# A three-helix minibinder against a magnesium transporter

The target is a magnesium transporter from Oscillospiraceae, and the sequence shown may be one domain of it.

Target: MVNEQKILEIIEKRRKAHPQDPQKEKLFWFPLRDALGDNEQDALFYLNNIDDDKAVFFSEIYEDVIERFPSNEMENIFKDIIDRAREYMITNDVFE

Starting design: SNMVDWKELMKAIKKAGLAAAGIYLETDRRLHRIINSDDSEEEKEKRKEELKKLVRKLFKENPPDDKEGGKKVLDLLLKYVD

Every structure and every binding effect described here is a computation; none has been measured.

## Helix 1 and the target's C-terminal end

The starting design is the first running best, and the first mutant changes two of its helix 1 residues, W6I/K14R. In the starting design, W6 packs against the target's P19, Q20 and F95. K14 lies along I90, forms a salt bridge with D93 and hydrogen-bonds to the backbone of N92. The double mutant is predicted to be strongly deleterious, so the running best is unchanged. The model cannot settle on a docked position for it, so there are no new contacts to read. Isoleucine gives up the broad aromatic surface of tryptophan, a plausible cost, while arginine keeps the positive charge. The pair doesn't show which mutation matters more.

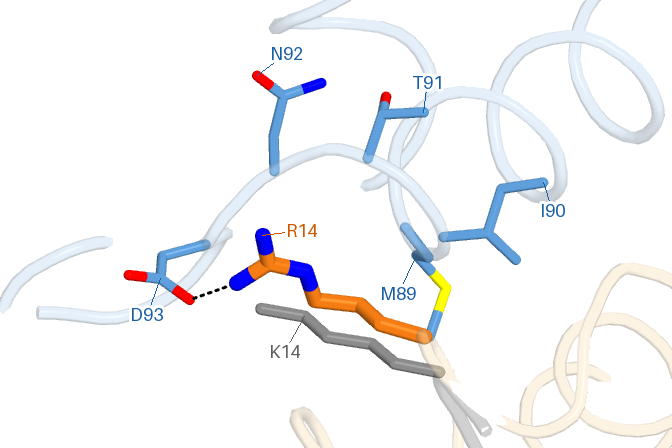
Close-up of K14R, with the old side chain in gray, the new one in orange and the target's M89, I90, T91, N92 and D93 in blue. Throughout, dashed lines are the polar contacts of just the one model drawn; some don't hold up in repeat predictions, and the text doesn't count them.

Next comes a single mutation, M10Q, one helical turn before K14. M10 packs on the target's M89, a contact between two greasy, flexible side chains. Glutamine is similar in length but polar. The mutation is predicted to be highly beneficial, and M10Q becomes the running best. Q10 now hydrogen-bonds to D93 and to the backbone of V94, and it also packs on D93. Nearby, the binder's M3 picks up contacts with D21 and P22, while W6 loses Q20. A likely reason is that a polar side chain suits the exposed polar groups at this end of the target better than methionine does.

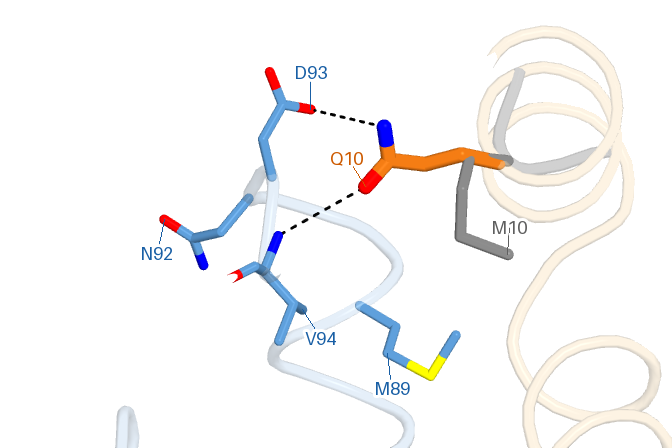
Close-up of M10Q, with the target's M89, N92, D93 and V94.

## Helix 2, from the R86 end to the acidic stretch

The mutant D28Y/N36K alters two positions on helix 2. D28 forms a salt bridge with the target's K24 but sits close to E60, which carries the same negative charge. N36 packs on E25. Tyrosine removes the charge at 28, and lysine adds one at 36. Computed binding goes down sharply, and the mutant is dropped. The new contacts look rich: Y28 hydrogen-bonds to the target's R14 and E60 and to the backbone of P19, and packs on K24, W29 and E60, while K36 gains a salt bridge with D64. Against that, the D28–K24 salt bridge is gone, M3 loses D21 and P22, and K14 loses its bond to the N92 backbone. Losing the charge pair may be part of the cost, but the two mutations aren't separated.

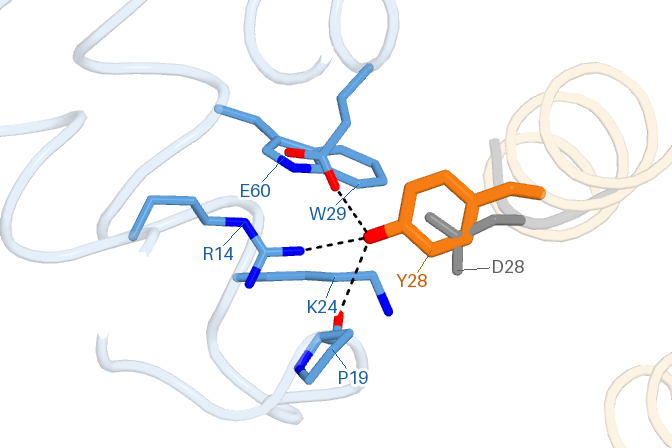
Close-up of D28Y, with the target's R14, P19, K24, W29 and E60.

L25Y tests a larger side chain in the middle of helix 2, where L25 packs on the target's M89. Tyrosine is bulkier and brings a hydroxyl group. The mutation is computed to be very unfavorable, and the running best stands. Y25 actually touches more of the target, reaching A85 and R86 as well as M89. Elsewhere, Q10 trades its V94 backbone bond for one to N92 and no longer packs on D93, and R29 loses E60. The extra bulk may disturb the surrounding fit, though the contacts at position 25 alone don't explain so large a drop.

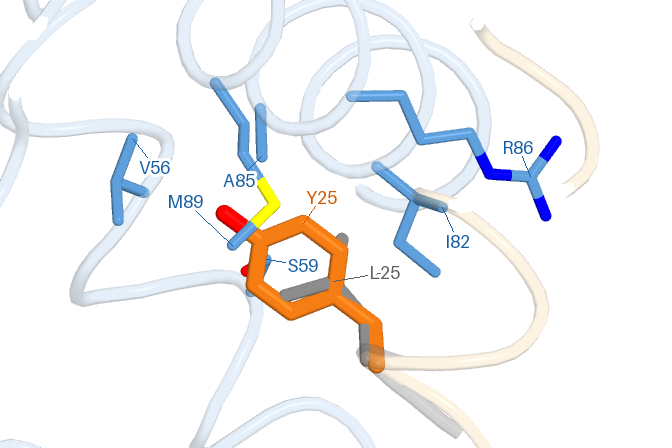
Close-up of L25Y, with the target's V56, S59, I82, A85, R86 and M89.

L18Y/R29L pairs the start of helix 2 with its middle. L18 packs on the target's R86, E87 and I90; R29 packs on E60 and Y62. The mutant is expected to hurt binding, by a plain rather than a large margin, and isn't carried forward. Y18 hydrogen-bonds to D83, its own backbone bonds to R86, and it keeps R86 and E87 but loses I90. L29 shifts to W29 and E63. Replacing arginine with leucine removes a positive charge from an acidic neighborhood, a reasonable suspect, but this pair can't divide the blame.

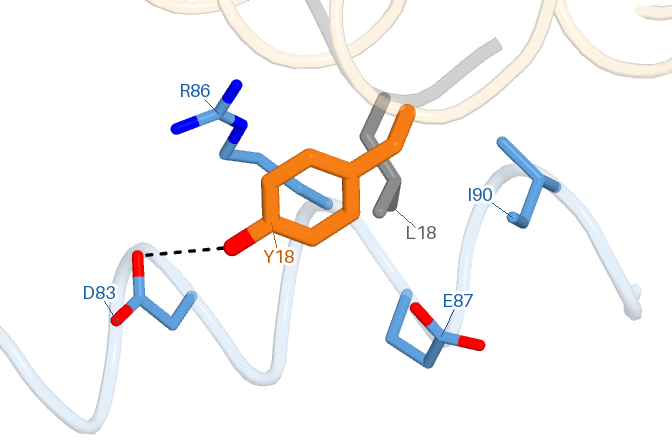
Close-up of L18Y, with the target's D83, R86, E87 and I90.

R33K is a conservative swap, one positive charge for another. R33 forms salt bridges with the target's E63 and D64. Lysine has a slimmer, simpler head group, so the question is how much that shape matters. The mutation is predicted to be beneficial, and R33K joins M10Q in the running best. K33 pairs with E25 and D64 instead, while K14 loses its bond to the N92 backbone. The positive charge stays matched to acidic partners, which fits the site, but the contacts don't clearly say why lysine should be preferred to arginine.

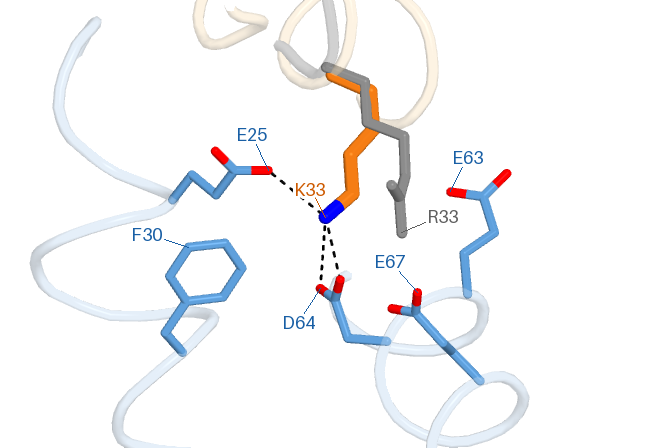
Close-up of R33K, with the target's E25, F30, E63, D64 and E67.

R29Q/N36R goes back to two positions already visited. R29 packs on the target's E60 and Y62, and N36 packs on E25. Glutamine takes away a positive charge at 29, and arginine supplies one at 36. Affinity is expected to be greatly reduced, and the running best remains. Q29 hydrogen-bonds to the backbone of S59 and E60, and R36 gains salt bridges with E25 and D64. But K33 loses its salt bridge with E25, Q10 exchanges D93 for the backbone of F95, and H32 no longer packs on K24. The two positive side chains at 33 and 36 may be competing for the same acid, though the loss of R29 could matter as much.

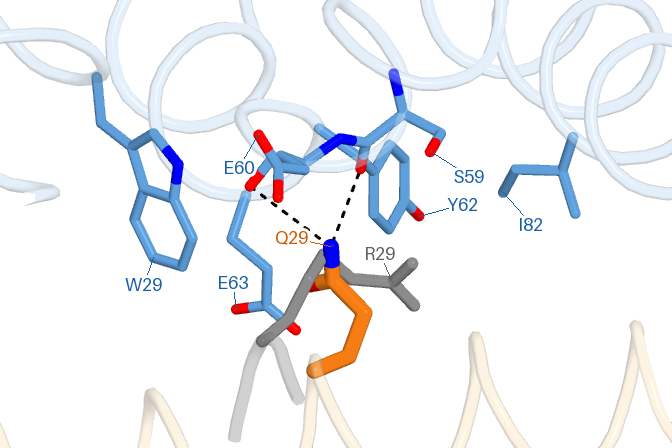
Close-up of R29Q, with the target's W29, S59, E60, Y62, E63 and I82.

## The start of helix 2, beside R86 and M89

L18P/E50K places a proline at the start of helix 2 and reverses a charge on helix 3. L18 packs on the target's R86, E87 and I90, whereas E50 has no steady contact with the target. Proline is usually poorly tolerated inside a helix but often acceptable in its first turn. The mutant is computed to be favorable, by a plain margin, and both mutations enter the running best. P18 keeps all three of the leucine's contacts, and K50 still has no steady partner. K14 regains its bond to the N92 backbone and A21 adds M89, while Q10 keeps its bond to D93 but stops packing on it. The gain belongs to the pair, and the contacts don't assign it to either mutation.

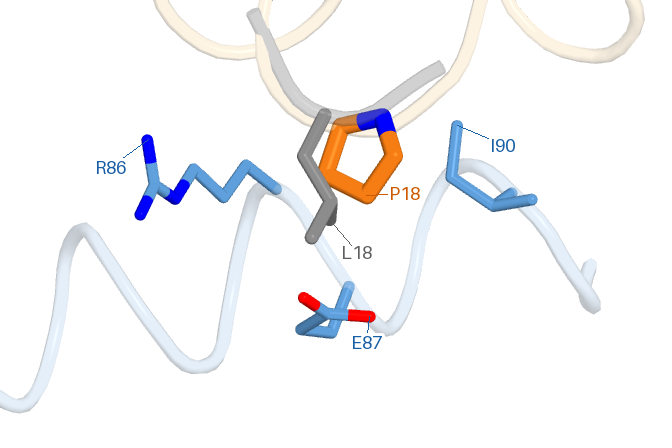
Close-up of L18P, with the target's R86, E87 and I90.

A21E changes a small residue one turn further along. A21 packs on the target's R86 and M89. Glutamate is longer and negatively charged, so it might be imagined pairing with R86. Instead, the mutation is predicted to be strongly deleterious, and alanine stays. The model finds no docked arrangement it can trust, so no salt bridge can be claimed. The likely reason is size and charge: the side chain is larger than the one this close contact holds, and it brings a charge next to the greasy M89.

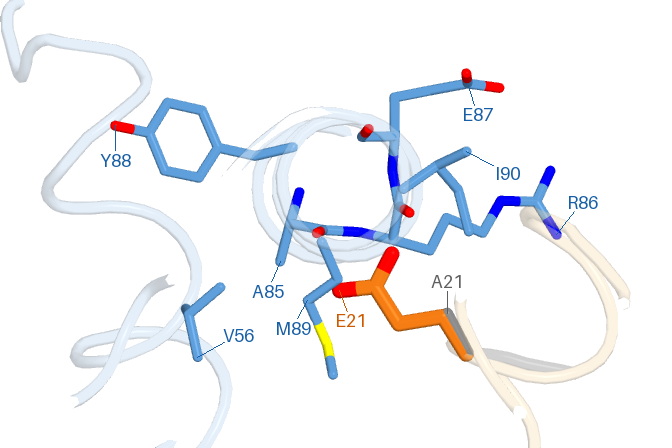
Close-up of A21E, the mutant laid onto the earlier design's pose, with the target's V56, A85, R86, E87, Y88, M89 and I90.

## Around the target's P19 and K24

W6Y/H32N makes two mutations at this edge of the interface. W6 packs on the target's P19 and F95, and H32 packs on K24 and W29. Tyrosine keeps an aromatic ring at 6, while asparagine gives one up at 32. Computed binding goes down by a large margin, and the mutant is set aside. Yet both new residues touch the same target residues as the old ones. M3 even gains P22, though K14 loses the N92 backbone. Both replacements are smaller, so weaker packing is a fair guess, but the listed contacts don't settle it.

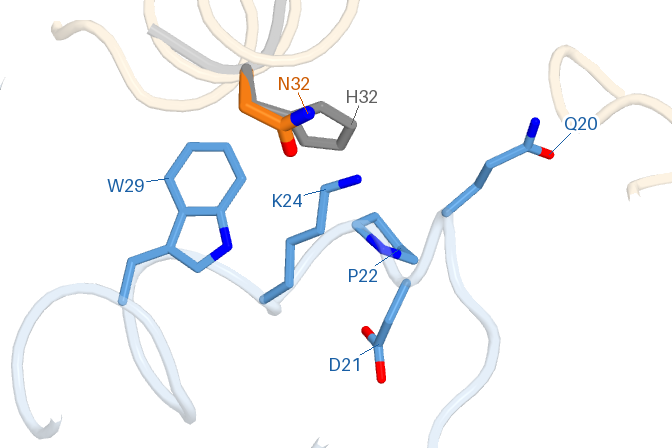
Close-up of H32N, with the target's Q20, D21, P22, K24 and W29.

R29E isolates position 29 and reverses its charge. In the running best, R29 packs on the target's E60 and Y62. The mutation is expected to hurt badly, and arginine is kept. E29 hydrogen-bonds to the backbone of E63 and packs on that residue, but its negative charge also sits close to E63's own. Like charges repel, which is the simplest reading of the result.

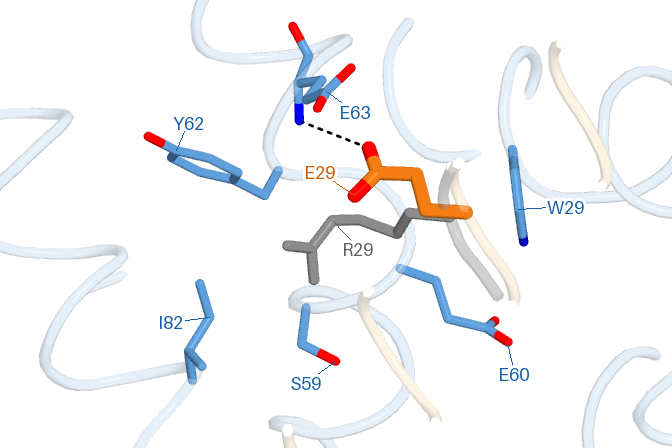
Close-up of R29E, with the target's W29, S59, E60, Y62, E63 and I82.

M3G/D28N trims one residue in the N-terminal loop and neutralizes another on helix 2. M3 packs on the target's H18 and Q20. D28 has its salt bridge with K24 and its uneasy closeness to E60. Asparagine removes that repulsion, but also the charge that pairs with K24. The mutant is computed to be highly unfavorable and goes no further. G3 has no steady contact, and V4 loses its backbone bond to Q20. N28 hydrogen-bonds to both K24 and E60. Lost packing at 3 and a lost charge pair at 28 are both plausible causes, and the pair leaves them tangled.

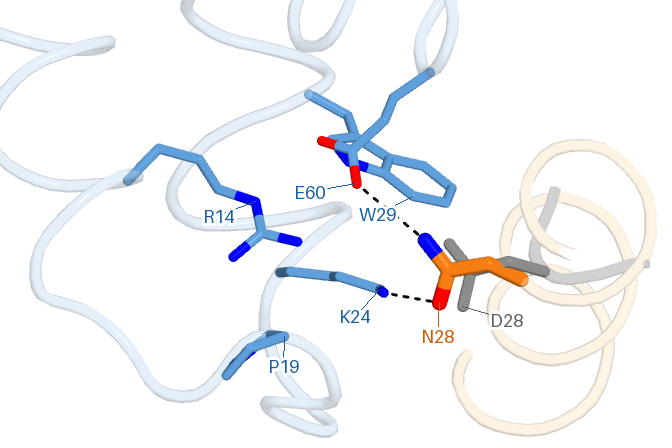
Close-up of D28N, with the target's R14, P19, K24, W29 and E60.

Y80A moves to helix 4, whose Y80 packs on the target's Q20. Alanine removes the ring entirely. The mutation is predicted to be severely deleterious, and Y80 stays. A80 has only marginal contact with Q20. H32 partly fills in, packing on Q20 and bonding to its backbone, but K14 loses the N92 backbone and R29 loses Y62. Losing the large aromatic surface is the likely cost.

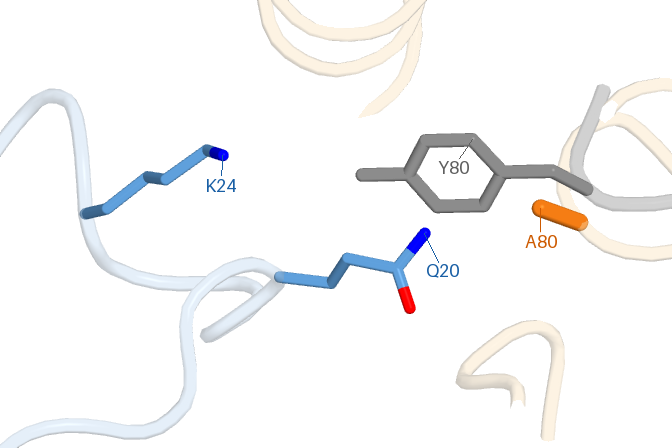
Close-up of Y80A, with the target's Q20 and K24.

## From the acidic stretch back to M89

I13V/K33E joins a slight trim on helix 1 to a charge reversal on helix 2. I13 makes only light contact with the target's M89 and I90, while K33 holds salt bridges with E25 and D64. The mutant is expected to reduce affinity strongly, and the running best is unchanged. V13 still grazes I90. E33 loses both salt bridges and sits close to E63, a like charge. That reversal is the more obvious suspect, although I13V is never tested by itself.

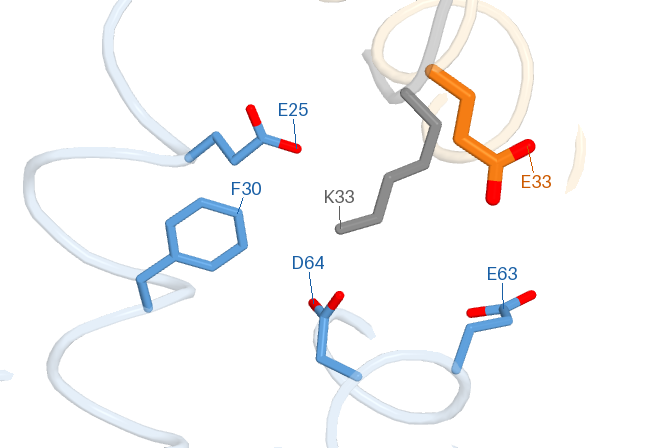
Close-up of K33E, with the target's E25, F30, E63 and D64.

R29L now stands alone, after appearing earlier beside L18Y. R29 packs on the target's E60 and Y62; leucine keeps some bulk but has no charge. Binding is predicted to weaken plainly, though not drastically, so arginine remains. L29 packs on E63 only. An uncharged, greasy side chain is probably a poor match for this acidic surface. The result also shows that R29L is enough to hurt in this background, which makes it a possible contributor to the earlier pair's loss.

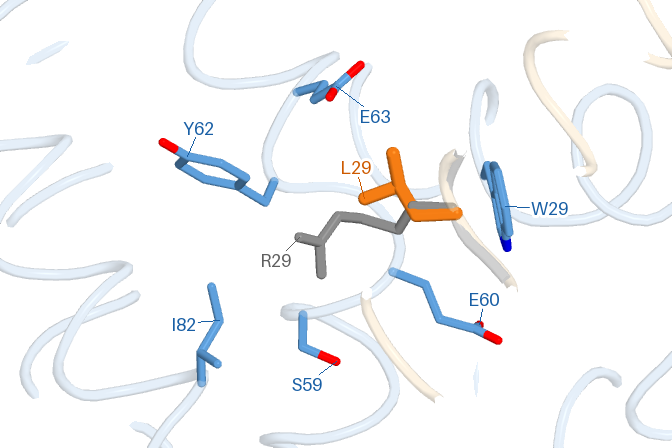
Close-up of R29L, with the target's W29, S59, E60, Y62, E63 and I82.

Y24L replaces an aromatic residue on helix 2 that packs on the target's M89. Leucine is still greasy, so this asks whether that is enough. The mutation is computed to be very unfavorable, and Y24 is retained. L24 only grazes M89, and Q10 and K14 lose their hydrogen bonds to D93 and the N92 backbone. The smaller side chain, without a ring, probably covers M89 less well.

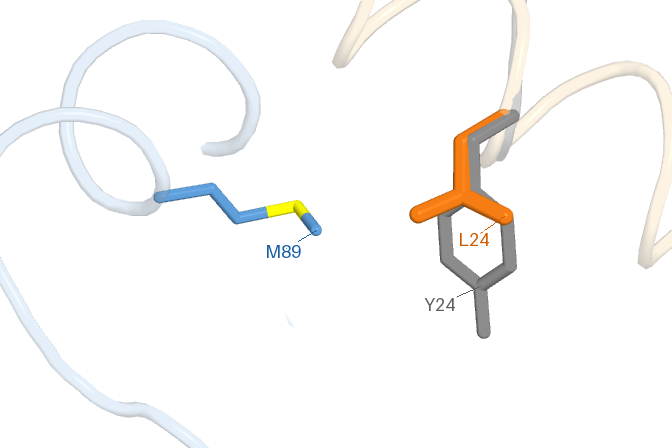
Close-up of Y24L, with the target's M89.

Y24N puts a small polar residue at the same position, in place of the same packing on M89. This mutation too is predicted to be deleterious, by a plain margin, and the running best holds. N24 makes only slight contact with M89, while H32 gains P22 and K14 loses the N92 backbone. The loss of the ring again fits, but the contacts don't explain why asparagine is expected to cost less than leucine.

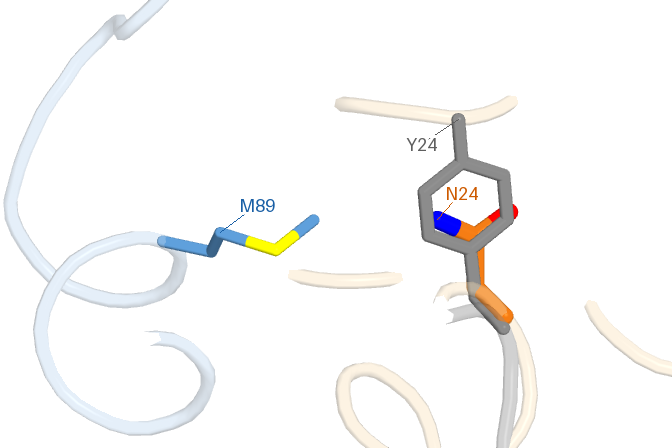
Close-up of Y24N, with the target's M89.

G22V/H32W adds bulk at two helix 2 positions. G22 just brushes the target's R86, and H32 packs on K24 and W29. The mutant is expected to hurt binding greatly and is discarded. On paper, both residues gain: V22 packs on R86, and W32 adds P22 to its old partners. Meanwhile, K14 loses the N92 backbone and L25 loses A85. The added bulk may upset the neighboring fit, but which residue is responsible stays open.

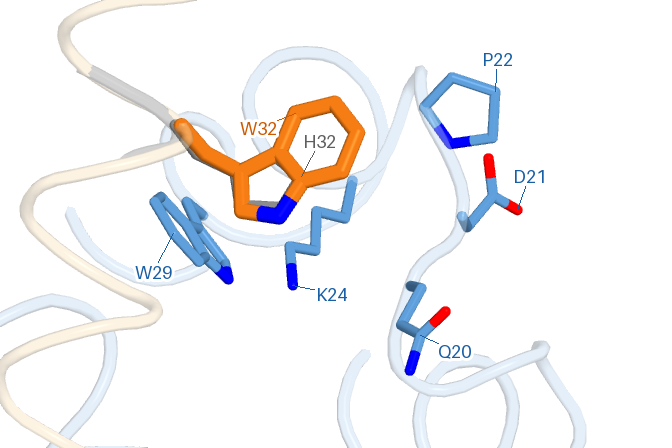
Close-up of H32W, with the target's Q20, D21, P22, K24 and W29.

Y80K returns to helix 4, where Y80 packs on the target's Q20. Lysine is long but has no ring, and it carries a positive charge. The mutation is predicted to be strongly deleterious, leaving the running best in place. K80 scarcely reaches Q20, and K14 loses the N92 backbone. As with alanine, the missing aromatic packing is the likely reason, and length alone doesn't replace it.

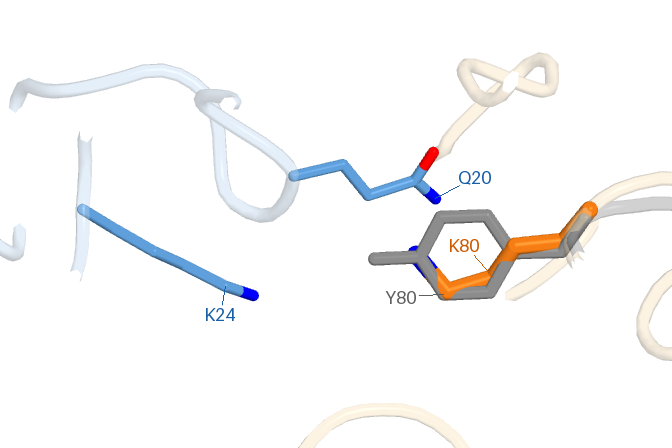
Close-up of Y80K, with the target's Q20 and K24.

## The final design

The overall best carries M10Q, R33K, L18P and E50K, and is predicted to bind far better than the starting design.

Final design: SNMVDWKELQKAIKKAGPAAAGIYLETDRRLHKIINSDDSEEEKEKRKEKLKKLVRKLFKENPPDDKEGGKKVLDLLLKYVD

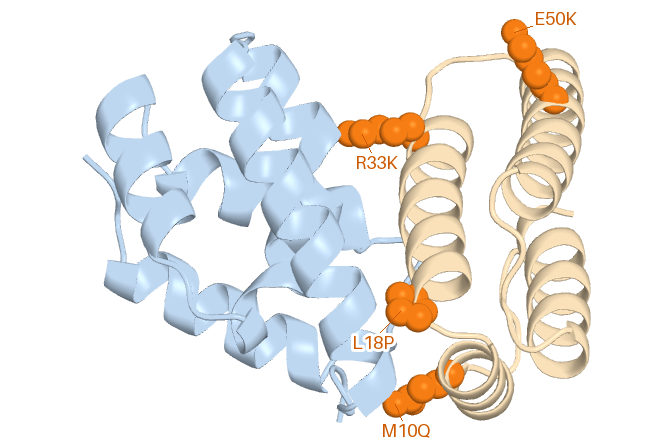
The whole final complex, with the target in pale blue, the binder in pale orange and the side chains that differ from the start as orange spheres.

## What this target wants from a binder

The predictions favor a binder that matches three kinds of surface. At the target's C-terminal end, position 10 favors polar glutamine over methionine, with D93 as its partner. K14 sits beside it, bridging to D93, though its only replacement came together with a change at W6. W6 itself packs on P19 and F95, and both mutants that alter it are predicted to lose, each with a second mutation attached.

Along the acidic stretch, the predictions favor positive charge. At position 33, lysine is preferred to arginine, and the mutant with glutamate there fares badly, alongside I13V. At position 29, arginine is preferred to leucine and glutamate in single tests, and glutamine also loses in a pair. D28 is the useful exception, a negative residue that pairs with K24; both mutants that remove its charge lose, though never in isolation. Adding positive charge at N36 creates new salt bridges, yet both mutants that do so are predicted to be worse, so extra charge there isn't a safe bet.

Around M89 and Q20, shape seems to matter most. Positions 24 and 80 favor tyrosine over every replacement tried. Position 21 favors small alanine over glutamate, and position 25 favors leucine over tyrosine. Proline at 18 is acceptable in the company of E50K, with its own share unknown. H32 is best left alone for now, since asparagine and tryptophan both appear only in losing pairs.

The broader caution is about counting contacts. Several mutants gain hydrogen bonds, salt bridges or packing and are still predicted to bind worse. A new contact is worth having only if the rest of the interface keeps its fit.